The surface this nanobody covers lies on a DUF4189 domain-containing protein from Hyphomicrobiales. It is made mostly of beta strands and their adjoining loops, with helices at the margin, and it mixes hydrophobic and polar side chains. All structures and effects on binding described here are computer predictions, not laboratory measurements.

Target sequence: MGKAMARFGLKRFLFVLGFMVALGSASAQAQGQFGALSLSPEGAWGYSASFATIDIAQDRAVEECRKYGKGCQIVRVFQNVCVAVARNEDSKNVIVNWVSGYNAAERTRRALANCRNDGGTDCRILKEFCTGDAR

Starting nanobody: QVQLVESGGGLVQAGGSLRLSCAASGRTSGIYNSGWFRQAPGKEREFVAVVNARSGSTDYAHSVKGRFTISRDNAKNTVYLQMNSLKPEDTAVYYCAVTFGNSGDGWQVYWGQGTQVTVSS

Residues are numbered sequentially along each chain, without an antibody numbering scheme. At the start, the binder's CDR3 loop runs alongside the target, its Asp105, Trp107 and Val109 forming backbone hydrogen bonds with the target's Trp98, Val96 and Val94. Every step mutates the best design so far and is compared with it.

The first step puts leucine in place of Trp107 and alanine in place of Val109. Besides their backbone bonds, the tryptophan lies against the target's Leu39, Ser40, Pro41, Val75, Val94, Val96 and Trp98, and the valine against Pro41 and Val94. The modelled interaction gets much weaker, and no reliable pose emerges. Shrinking two hydrophobic side chains together may leave this patch poorly filled, though neither mutation can be blamed alone.

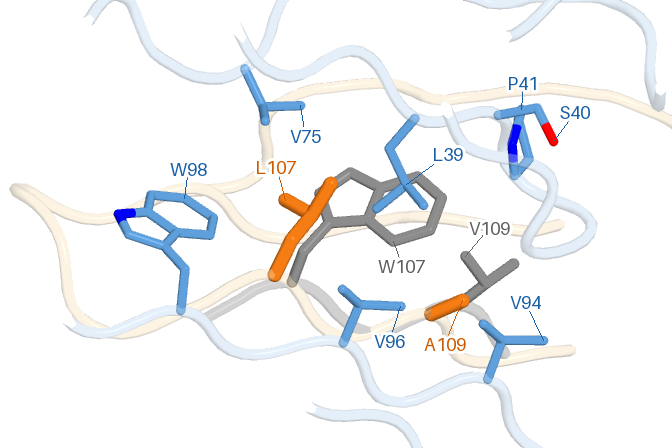
Leucine in place of Trp107 and alanine in place of Val109, with old side chains gray, new ones orange, and target residues including Pro41, Val94 and Trp98 blue. Dashes in these pictures mark polar contacts in a single prediction; the description keeps to bonds found in a majority of the models.

Next comes proline in place of Tyr110, a CDR3 residue that only grazes the target's Asn93. The result is a far weaker modelled interaction, with no dependable placement of the binder. So small a contact hardly explains the loss. More likely, proline's ring distorts the backbone just where it leaves the pairing with the target.

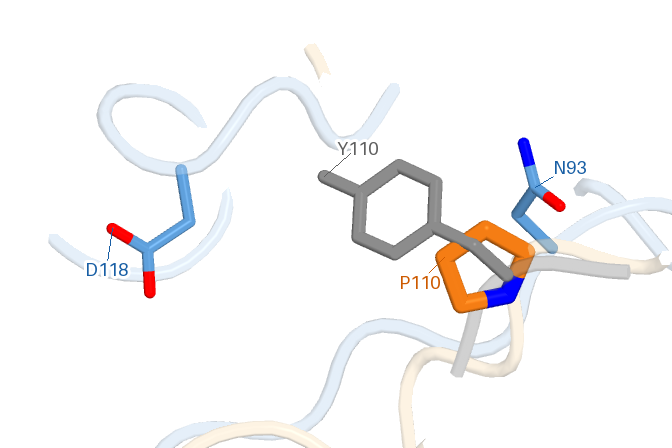
Proline in place of Tyr110, laid onto the earlier pose, near the target's Asn93 and Asp118.

Another step combines leucine in place of Gly106 with threonine in place of Val109. The glycine makes glancing contact with the target's Val96, Asn97, Trp98 and Asp118, while the valine rests on Pro41 and Val94. The modelled interaction weakens, and the pose becomes uncertain. Leucine may crowd its site, or threonine's hydroxyl may be unwelcome among hydrophobic neighbours.

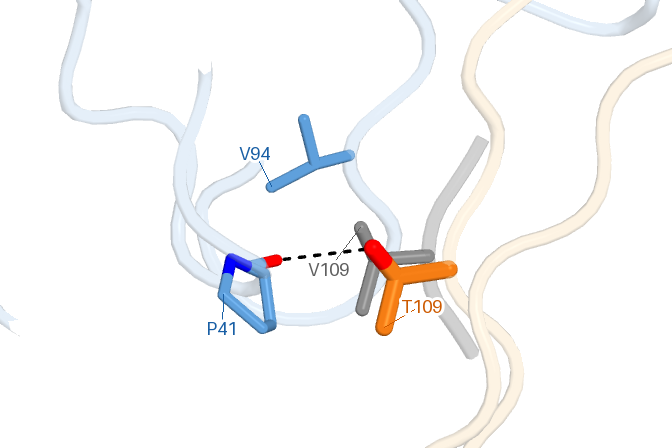
Threonine in place of Val109, beside the target's Pro41 and Val94.

Tryptophan in place of Gly106 changes only that lightly touching position, between two binder residues that bond to the target's backbone. This makes the modelled interaction much weaker and leaves no trustworthy pose. There is probably too little room here for a large ring system.

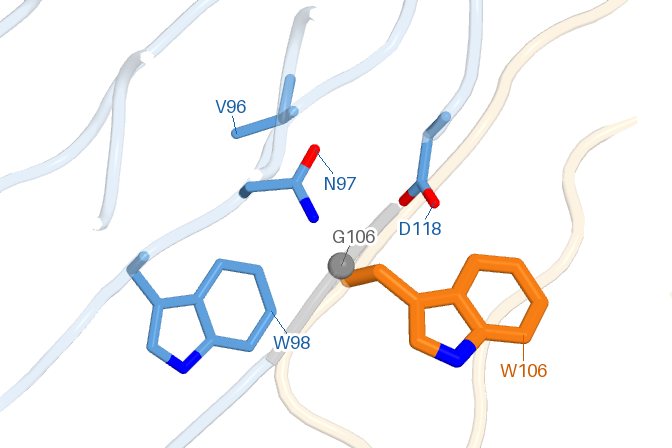
Tryptophan in place of Gly106, with the target's Val96, Asn97, Trp98 and Asp118.

With proline in place of Trp107, the change falls on the residue that spans the hydrophobic patch and bonds to the backbone of the target's Val96. The modelled interaction weakens sharply, and the binder finds no convincing position. Proline has no amide hydrogen to donate and fits poorly in a paired strand, so the damage is plausibly to the backbone pairing. The starting design remains the best so far.

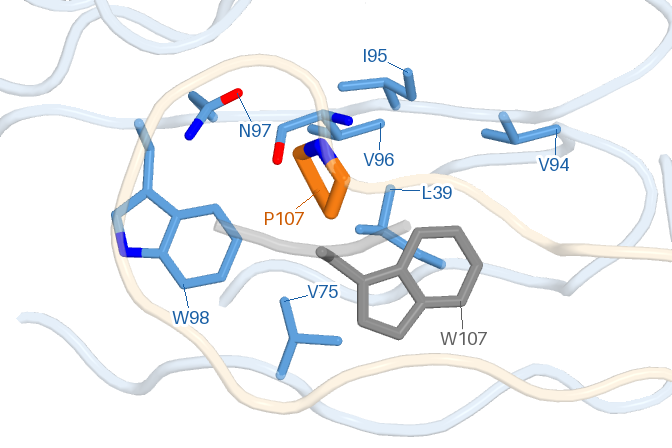
Proline in place of Trp107, laid onto the earlier pose, among target residues including Val75, Val96 and Trp98.

The following step brings serine in place of Asp105 and serine in place of Gly106. The aspartate pairs with and leans on the target's Trp98 and hydrogen-bonds to Asn114, while the glycine brushes Asp118 and the strand. Here the modelled interaction gets stronger, and both mutations are carried forward. Ser105 keeps the Trp98 contacts but loses Asn114, and Ser106 gains a hydrogen bond to the target's Asp118. The binder's Tyr110 and Trp111 also engage the target's Asn93, while Phe37 and Phe47 lose some packing. A small hydrogen-bond donor may suit position 106, but this step cannot divide the credit.

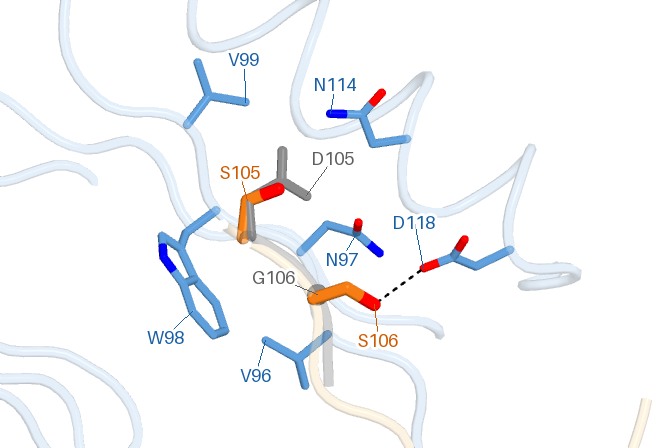
Serines in place of Asp105 and Gly106, near the target's Trp98, Asn114 and Asp118.

Valine in place of Trp107 follows. The tryptophan now contacts the target's Leu39, Ser40, Pro41, Val75, Val94 and Trp98, with its backbone bonded to Val96. The modelled interaction strengthens, making this the best design so far. Valine keeps the backbone bond and packs against Val75 and Trp98, and the pose shifts. The binder's Asn33, Phe37 and Phe47 settle against the target's Gln73, Glu42 and Lys70, respectively, while its Gln108 lets go of Asp118 and Tyr110 of Asn93. Valine favors strand geometry, and its compactness may let the rest of the nanobody seat better.

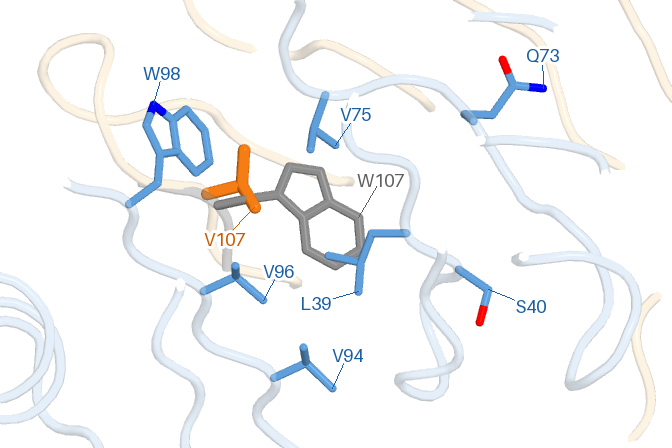
Valine in place of Trp107, with target residues including Val75, Val96 and Trp98.

The next mutation is arginine in place of Val109, which sits on the target's Pro41 and Val94 and pairs with the latter's backbone. A much weaker modelled interaction results, without a credible pose. A long, charged side chain is probably hard to bury in this small hydrophobic site.

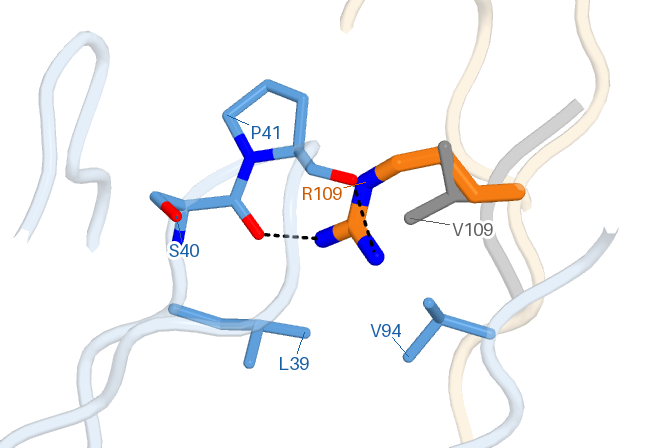
Arginine in place of Val109, by the target's Leu39, Ser40, Pro41 and Val94.

In CDR2, valine in place of Asn52 alters a residue that hydrogen-bonds to the target's Gln73. The modelled interaction gets weaker. Valine still touches Gln73, but its side chain cannot make that bond. The binder's Arg45 and Val50 also lose contact with the target's Glu42 and Gln73, and its Asp59 loses a salt bridge to Arg66. The polar link may help hold this flank in position.

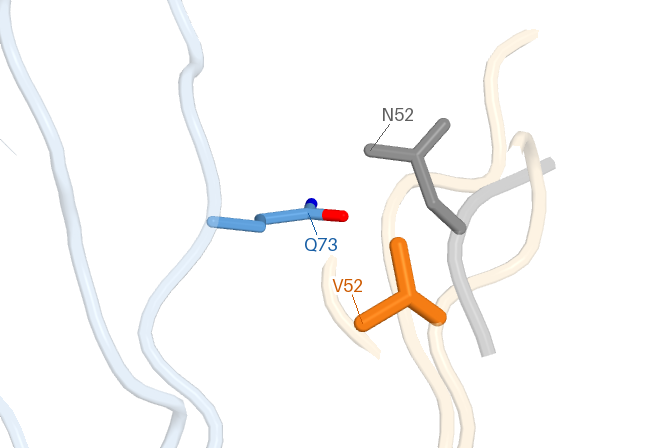
Valine in place of Asn52, next to the target's Gln73.

Back in CDR3, asparagine goes in place of Ser106, which in the current pose rests against the target's Asn97. The modelled interaction is essentially unchanged, so serine stays. Asparagine hydrogen-bonds to the target's Asp118 and the binder's Val107 reaches Leu39, but Trp111 loses a bond to the backbone of the target's Lys92. Either small, neutral, polar side chain appears acceptable.

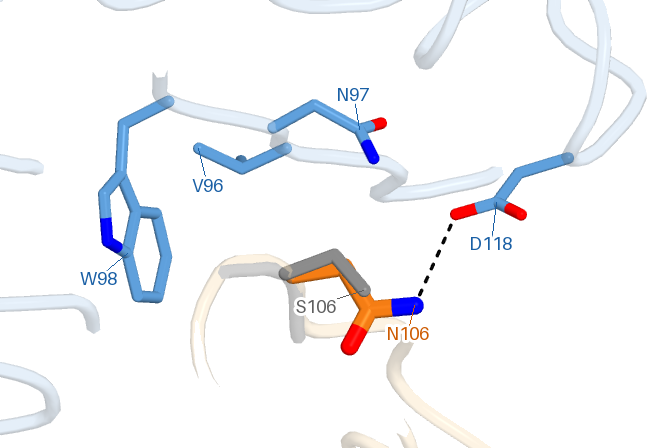
Asparagine in place of Ser106, with the target's Val96, Asn97, Trp98 and Asp118.

A paired step introduces serine in place of Gly104 and aspartate in place of Ser106. The glycine skims the target's Arg76 and Trp98, and Ser106 lies on Asn97. The modelled interaction becomes far weaker, and the pose is no longer reliable. Since the similarly sized asparagine is tolerated at 106, repulsion between the new aspartate and the target's Asp118 is a plausible cause, although a contribution from position 104 cannot be excluded.

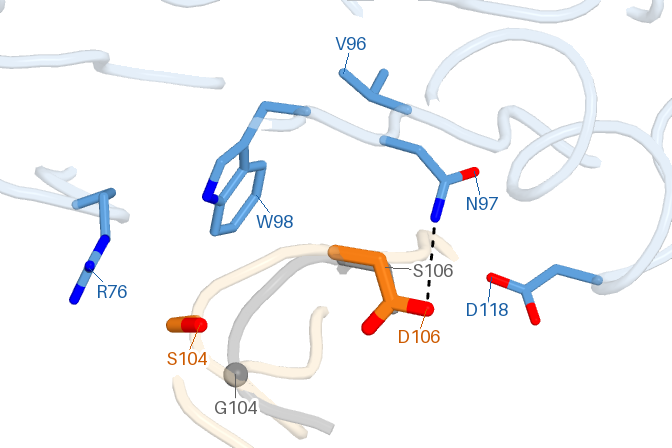
Aspartate in place of Ser106 and serine in place of Gly104, near the target's Arg76, Trp98 and Asp118.

Then tyrosine is tried in place of Gln108, whose side chain lies against the target's Ile95. The modelled interaction gets much weaker. Yet tyrosine keeps Ile95 and both touches and hydrogen-bonds to Asp118. The binder's Ser106 trades packing on Asn97 for a hydrogen bond, while Arg45 and Trp111 lose their links to the target's Glu42 and Lys92. These contacts do not readily explain so large a drop, a reminder that added contacts need not mean a better design.

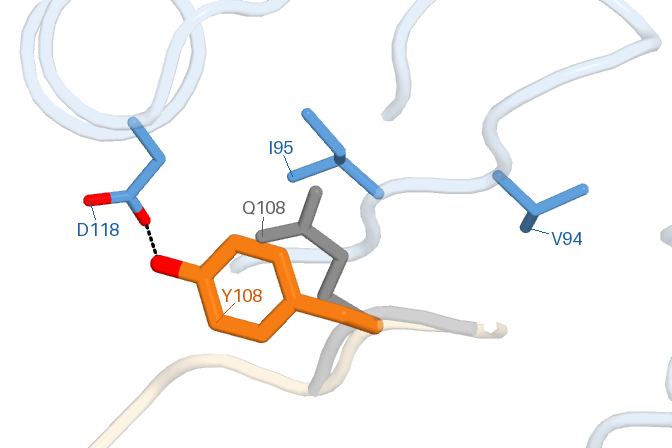
Tyrosine in place of Gln108, beside the target's Val94, Ile95 and Asp118.

Leucine in place of Gly104 adds a side chain where the binder only just meets the target's Arg76 and Trp98. The modelled interaction stays about level, and glycine is retained. Leucine is just as loosely engaged, and the binder's Arg45 slips off the target's Glu42. This position seems to have room but little to grip.

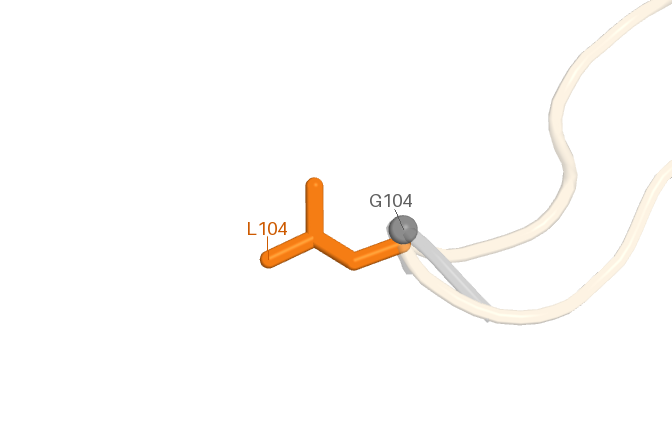
Leucine in place of Gly104, with no target residue close enough to be drawn.

Over in CDR1, the next step places leucine in place of Tyr32, which contacts the target's Val75. This strengthens the modelled interaction, and the mutation joins the best design so far. Leucine touches the same valine, while the binder's Ser105 stops packing against Trp98. The contacts offer no clear explanation, though a smaller aliphatic side chain may fit Val75 more comfortably.

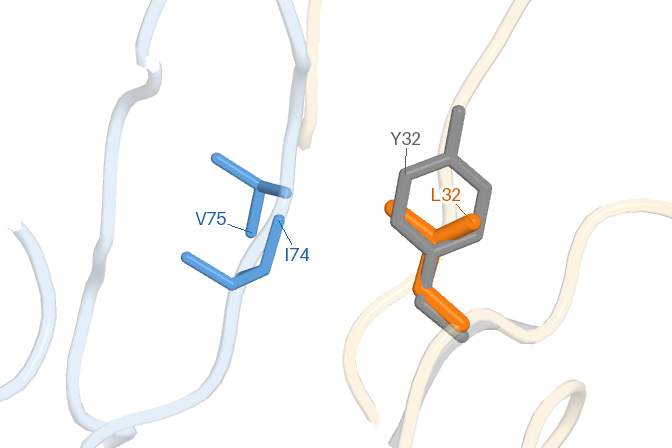
Leucine in place of Tyr32, near the target's Ile74 and Val75.

Isoleucine in place of Val109 adds a single carbon to the residue seated on the target's Pro41 and Val94. The modelled interaction comes out weaker. Isoleucine preserves both contacts and the backbone bond, and it also reaches the target's Leu39. The site may be so closely fitted to valine that even this extension is awkward.

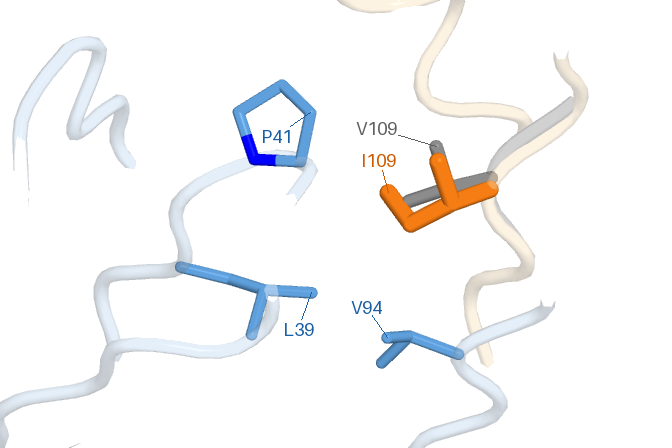
Isoleucine in place of Val109, with the target's Leu39, Pro41 and Val94.

Arginine in place of Val109 is now tested with Leu32 present, the valine still resting on the target's Pro41 and Val94. Once again the modelled interaction is far weaker and no dependable pose is found. The likely mismatch of size and charge persists despite the CDR1 change.

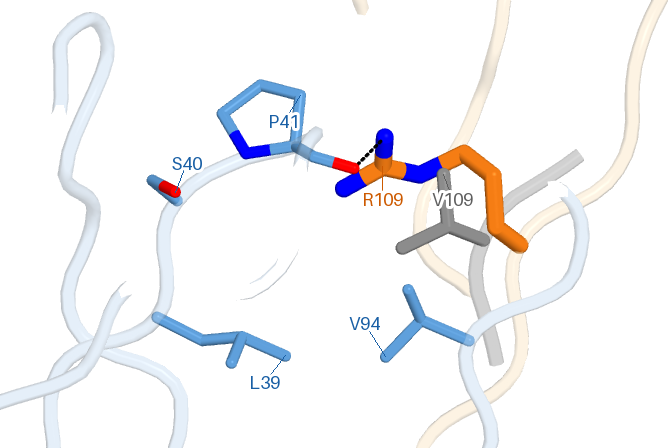
Arginine in place of Val109, among the target's Leu39, Ser40, Pro41 and Val94.

Aspartate in place of Ser105 restores the original residue at a position now touching the target only through a backbone bond to Trp98. The modelled interaction hardly moves, and serine is kept. Aspartate maintains the bond and regains packing against Trp98. This indifference suggests that Ser106 drove the gain from the two serines, though the surrounding design has since changed.

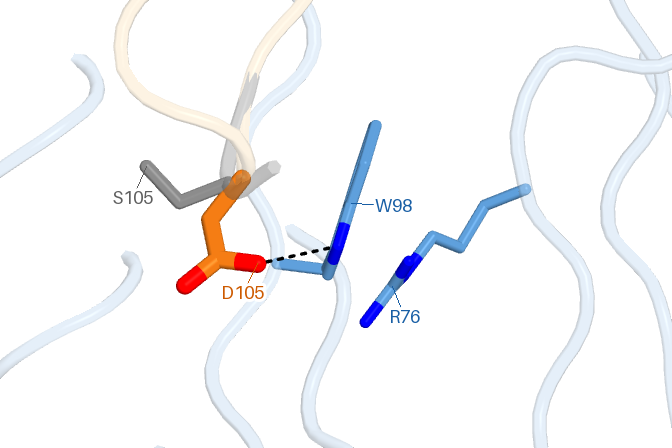
Aspartate in place of Ser105, near the target's Arg76 and Trp98.

The best design overall carries leucine in place of Tyr32, serines in place of Asp105 and Gly106, and valine in place of Trp107. Its modelled interaction is much stronger than that of the starting nanobody, and its interface is predicted with confidence.

Final nanobody: QVQLVESGGGLVQAGGSLRLSCAASGRTSGILNSGWFRQAPGKEREFVAVVNARSGSTDYAHSVKGRFTISRDNAKNTVYLQMNSLKPEDTAVYYCAVTFGNSGSSVQVYWGQGTQVTVSS

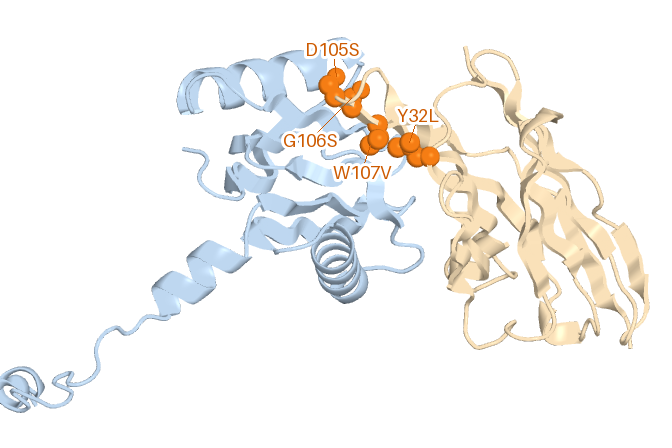
The whole final complex, with the target pale blue, the binder pale orange, and side chains that differ from the start as orange spheres.

For this target, the predictions favor a CDR3 whose positions 105, 107 and 109 pair backbone to backbone with the target's Trp98, Val96 and Val94. They favor compact hydrophobic side chains on the binder: valine at 107 against Val75, Val96 and Trp98, valine at 109 against Pro41 and Val94, and leucine at 32 against Val75. Binder position 106 does best with a small, neutral, polar residue, and 108 with glutamine over tyrosine, while 104 and 105 allow some variation. Around this core, the favored design keeps Asn52 hydrogen-bonded to the target's Gln73, Phe37 and Trp111 on Pro41, and salt bridges from Arg45 and Asp59 to the target's Glu42 and Arg66. The predictions argue against proline at 107 or 110, anything larger than valine at 109, bulk at 106 and, less certainly, a negative charge there beside the target's Asp118.